# Substitutions in a nanobody against Death on curing protein

The target is Death on curing protein from Selenomonadaceae.

Target sequence: MNVEYSVQLLLTDILQFHSDLEGSEIPVGEGVRDIALLEAAVNAPFQTFGGEDLFPELHEKAARLCYGIANNHAFIDGNKRTAVHAMEMFLLLNEKTLECTDDELENIILGVAEGSISYEKMACWIKEHI

Starting nanobody, numbered sequentially along the chain: QVQLVETGGGLVQPGGSLRLSCAASGFTFSDADFGWARQVPGKGLEWVSYIDMYGATLYQDSVKGRFTISRDNAKSTVYLQMNSLKPEDTAVYYCATWPYDSPPSYFHPSWGQGTQVTVSS

Nothing here was measured: all structures and outcomes are computed predictions.

## 1. D31R

The first mutant reverses the charge of binder D31, a CDR1 residue resting against target L37. The D31R variant is predicted to bind the target better. R31 keeps the L37 contact and adds a salt bridge to target D34, so the gain probably comes from placing a positive charge near an acidic group. This mutant becomes the working design.

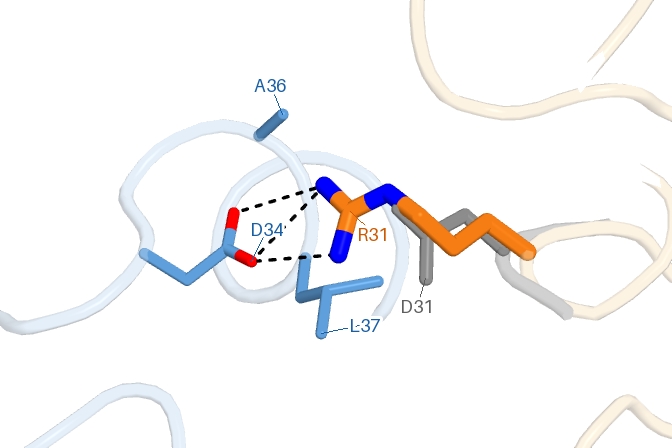
D31R near target D34, A36 and L37, with the old side chain in gray, the new one in orange and target residues in blue. Dashes in these pictures mark polar contacts in a single prediction; the text counts only contacts that most of the models share.

## 2. A56I

Binder A56, in CDR2, touches target Y119 and is enlarged to isoleucine. Predicted binding holds steady versus the working design. I56 reaches target R64 and Y67 as well as Y119, while binder D52 loses its hydrogen bond to Y119 and takes over the R64 salt bridge from binder D33. Gains and losses may cancel, and the substitution is not kept.

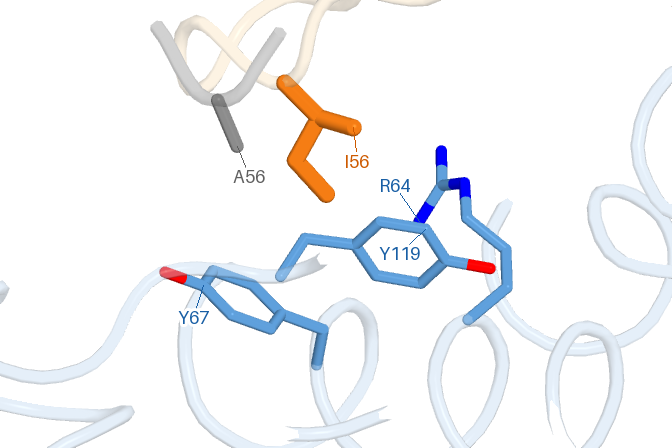
A56I with target R64, Y67 and Y119.

## 3. Y50I

Binder Y50, in CDR2, hydrogen bonds to target Q47 and R64 and lies against L54 and F55. Y50I yields a looser binder in the prediction. Isoleucine finds hydrophobic contact with target F49 and L54, but it no longer meets F55 and its side chain cannot hydrogen bond. This partly polar site seems to suit a ring carrying a hydroxyl, so Y50 stays.

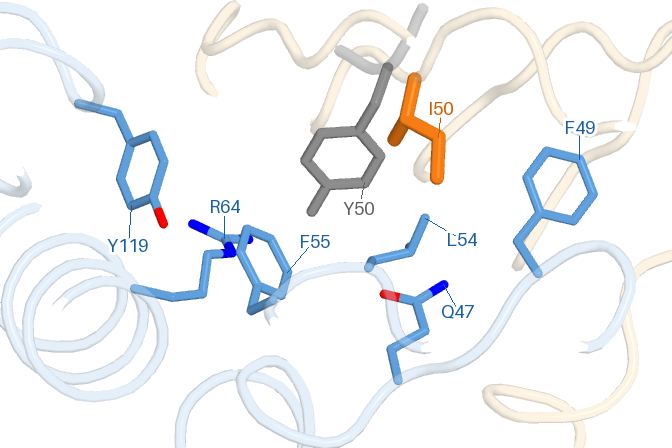
Y50I among target Q47, F49, L54, F55, R64 and Y119.

## 4. W98S

Serine replaces binder W98, whose large ring extends from CDR3 to target Q47, F49 and L54. The variant is expected to bind worse. S98 only grazes Q47, and binder A37 also loses contact with F49. Removing the ring probably leaves these hydrophobic target residues poorly covered. The working design keeps W98.

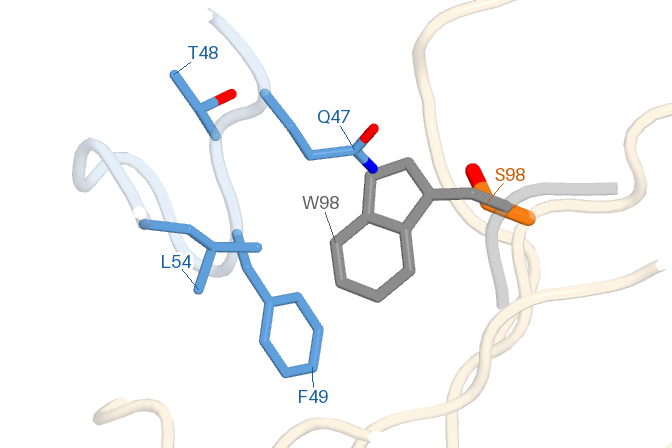
W98S beside target Q47, T48, F49 and L54.

## 5. T57W and W98V

This mutant puts tryptophan at binder T57, a CDR2 residue that just brushes target Y119, and valine at binder W98, which covers target Q47, F49 and L54. Modelled binding deteriorates, and neither substitution is kept.

W57 scarcely reaches target E120, V98 makes only glancing contact with Q47, and binder Y50 loses its hydrogen bond to Q47. Given W98S, the missing ring is a plausible cause, but the two substitutions cannot be separated here.

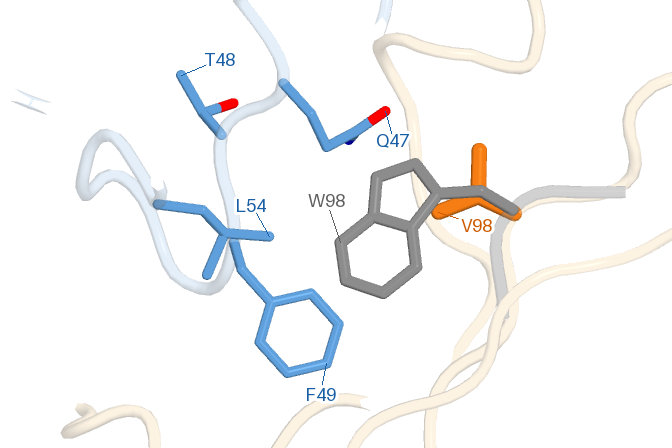
W98V beside target Q47, T48, F49 and L54.

## 6. W98Q

Glutamine, longer than serine or valine, now takes the place of binder W98 against target Q47, F49 and L54. The substitution yields weaker predicted binding and is dropped. Q98 hardly meets Q47 and gives up F49 and L54. Small polar, branched hydrophobic and longer polar side chains all lose the same packing, which suggests that this site needs tryptophan's broad, flat surface.

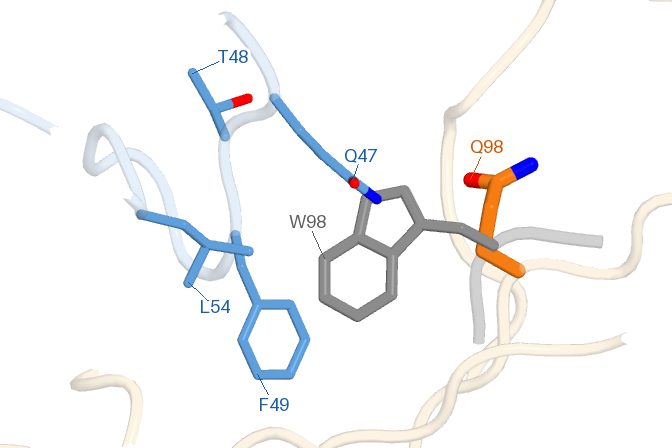
W98Q beside target Q47, T48, F49 and L54.

## 7. Y54D

Binder Y54, in CDR2, lies against target N71 and N72 and hydrogen bonds to the N72 backbone. The Y54D variant is predicted to bind about equally well. D54 retains only the contact with N71, so the tyrosine's other interactions apparently bring little net benefit. The working design is unchanged.

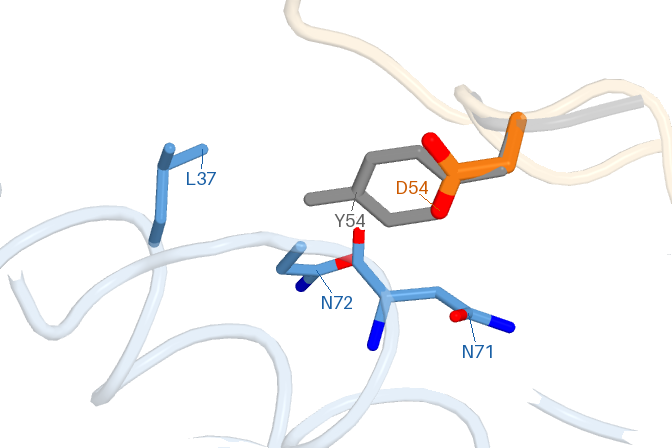
Y54D near target L37, N71 and N72.

## 8. Y54H

The same binder tyrosine, beside target N71 and N72, becomes histidine. Computed binding improves, and Y54H joins D31R in the working design.

H54 sits against N71 and hydrogen bonds to the N71 backbone and to N72. A compact ring that can donate and accept hydrogen bonds may fit this polar patch better. Its neighbours also adjust: binder D52 replaces D33 in the salt bridge with target R64, and binder D52 and A56 lose their contacts with target Y119. That salt bridge swap also occurs in mutants predicted to be weaker, so it is unlikely to explain the gain alone.

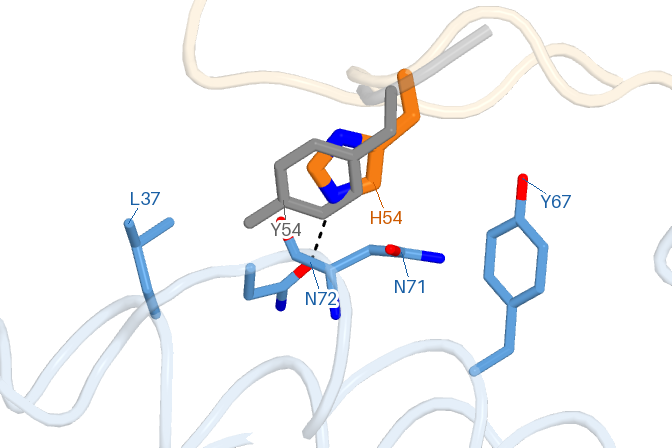
Y54H near target L37, Y67, N71 and N72.

## 9. Y100L

Binder Y100, in CDR3, rests on L37 and A40 of a target helix. Y100L yields a binder predicted to match the working design and is not adopted. L100 touches target A36 and L37, while binder R31 loses its L37 contact. This small hydrophobic patch seems to accept either an aromatic or an aliphatic partner.

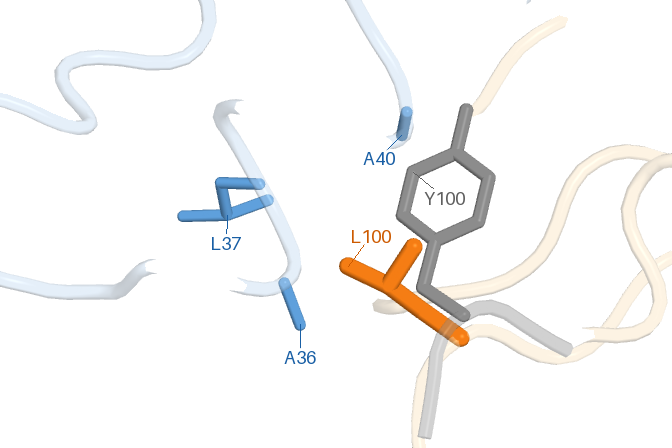
Y100L with target A36, L37 and A40.

## 10. G35R

Binder G35, in CDR1, has no side chain and only marginal contact with target F49. The G35R variant is predicted to bind far worse and is discarded. It cannot be placed on the target with confidence, so its contacts are unknown. A likely explanation is that a long, charged side chain has no room where the binder closes around F49.

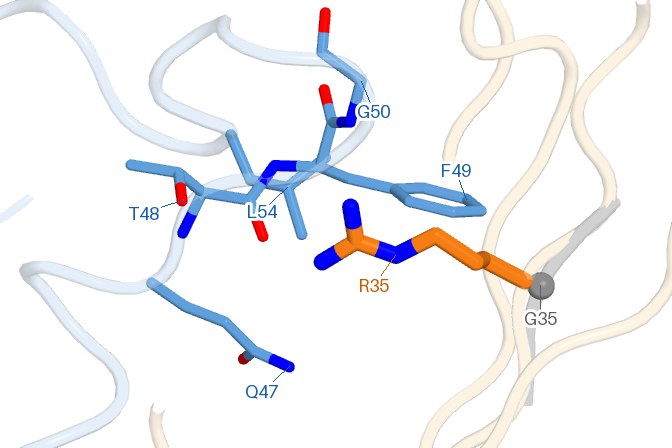
G35R laid onto the earlier design's pose, with target Q47, T48, F49, G50 and L54.

## 11. A96L

Binder A96, at the start of CDR3, touches target F49 and is enlarged to leucine. Predicted binding deteriorates sharply, so A96 stays. L96 still touches F49, but binder W47 loses its packing and hydrogen bond with target E52, and binder L58 parts from target L54. Contacts gained elsewhere do not compensate. Although leucine is chemically suited to phenylalanine, its bulk probably wedges this part of the interface apart.

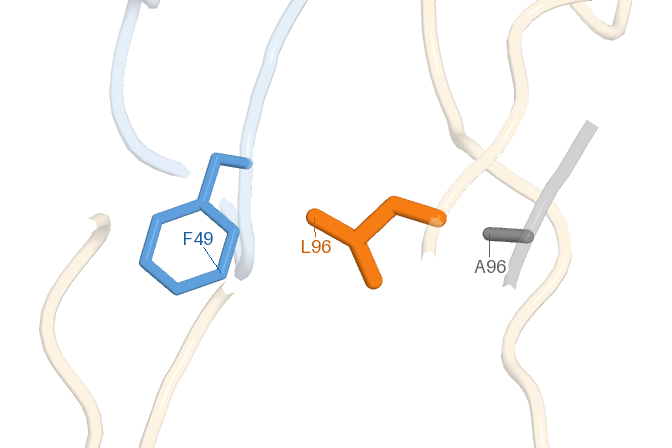
A96L against target F49.

## 12. R31N

Neutral asparagine replaces binder R31, which pairs with target D34 and leans on L37. This yields a looser binder in the model, and R31 is retained. N31 has no salt bridge and only skims L37. With both aspartate and asparagine faring worse than arginine, the benefit seems to require positive charge or reach, beyond simply removing a negative charge.

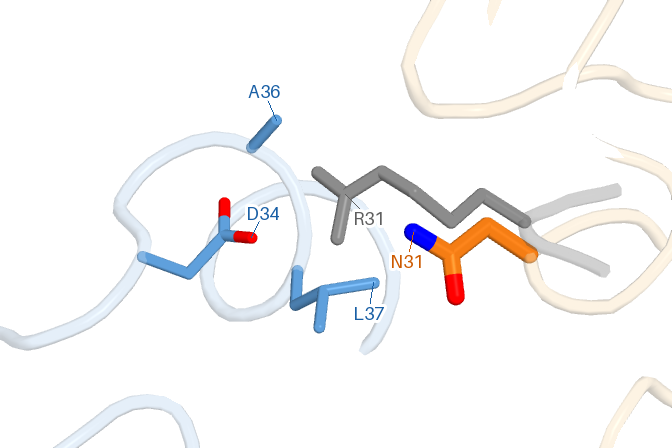
R31N near target D34, A36 and L37.

## 13. A56I

Isoleucine is tried again at binder A56, which in the present working design touches target Y67. This time the variant is predicted to bind better, and I56 is carried forward.

The larger side chain spans target Y67 and Y119, plausibly burying more aromatic surface. In mutant 2, the same substitution came with the loss of binder D52's hydrogen bond to Y119. That bond has already gone with Y54H, so the added packing may now cost less. A substitution's effect can depend on its neighbours.

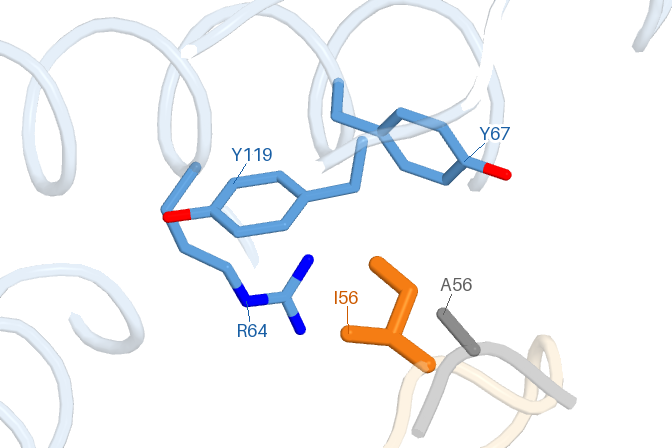
A56I with target R64, Y67 and Y119.

## 14. L58Y

Binder L58, in CDR2, nestles against target L54 and F55 and is changed to tyrosine. Computed binding deteriorates, and L58 stays. Y58 keeps F55, reaches target Y119 and hydrogen bonds to target R64, but loses L54. New hydrogen bonds appear elsewhere too, so the contacts do not readily explain the result. Leucine's fit against L54 may matter more than the added polar interactions.

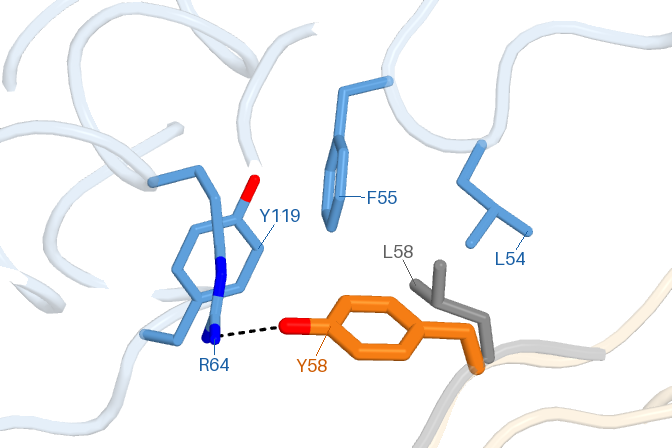
L58Y among target L54, F55, R64 and Y119.

## 15. H54L

Binder H54 now touches target Y67 and N71 and hydrogen bonds to N72. H54L yields a binder of equivalent predicted strength, so histidine remains. The leucine keeps both packing contacts without the hydrogen bond. That bond therefore looks dispensable in this background, and histidine's earlier advantage may owe something to size and fit.

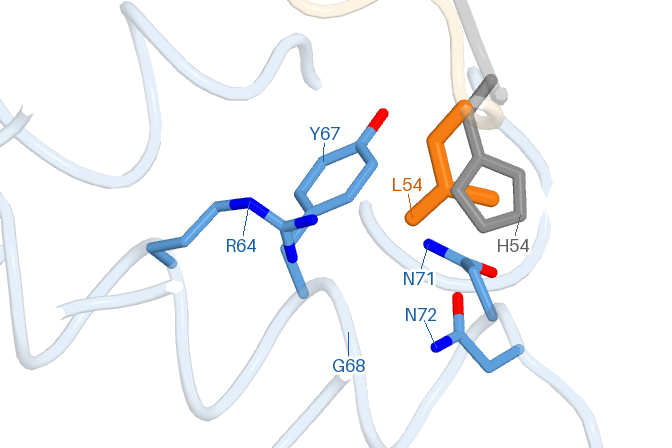
H54L near target R64, Y67, G68, N71 and N72.

## 16. I56L and S105P

Leucine replaces binder I56 against target Y67 and Y119, and proline replaces binder S105, a CDR3 residue with no lasting target contact. The double variant is expected to bind better, and both substitutions are kept.

L56 touches the same tyrosines, P105 likewise has no stable partner on the target, and binder H54 regains its hydrogen bond to the target N71 backbone. Leucine might fit more comfortably, or proline might stiffen the loop, but neither is tested alone.

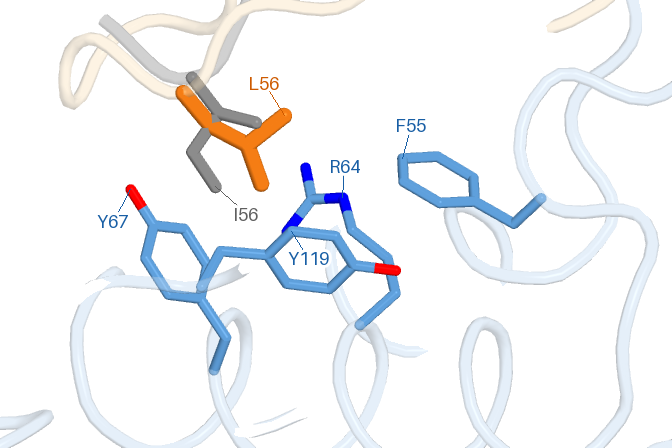
I56L with target F55, R64, Y67 and Y119.

## What the target wants from a binder

The best design overall is mutant 16, which carries D31R, Y54H, A56L and S105P relative to the start. It is predicted to bind far better than the starting nanobody, with a confidently modelled interface.

Final sequence: QVQLVETGGGLVQPGGSLRLSCAASGFTFSRADFGWARQVPGKGLEWVSYIDMHGLTLYQDSVKGRFTISRDNAKSTVYLQMNSLKPEDTAVYYCATWPYDSPPPYFHPSWGQGTQVTVSS

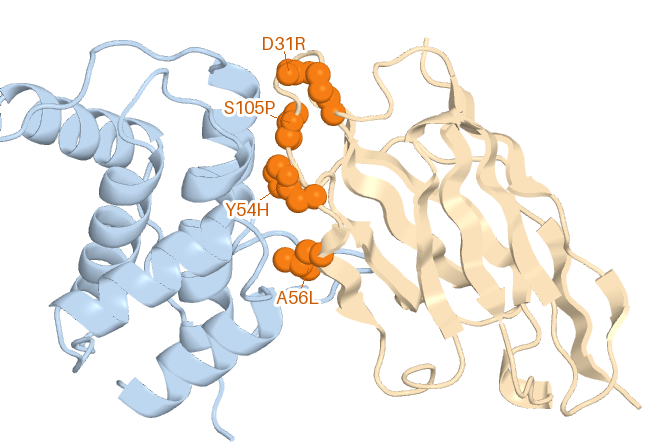
The whole final complex, with the target in pale blue, the binder in pale orange and side chains that differ from the start as orange spheres.

The predictions favor a close hydrophobic fit around target F49, supplied by binder A37, W47, A96, W98 and W111. Large and small residues both matter here: binder position 98 is best as tryptophan, while positions 35 and 96 should stay small. Alongside, they favor binder Y50, which combines packing with a hydrogen bond to target Q47, and binder L58 against target L54 and F55.

Around this core, the predictions favor a long, positive side chain at binder position 31 for target D34, and a medium aliphatic one at 56 for target Y67 and Y119, together with histidine at 54. Leucine is tolerated at binder positions 54 and 100, and proline at 105 is supported only in combination with L56. The changes to avoid are crowding target F49, stripping the aromatic rings from binder positions 50 and 98, and trading a well-fitted hydrophobic contact for extra hydrogen bonds.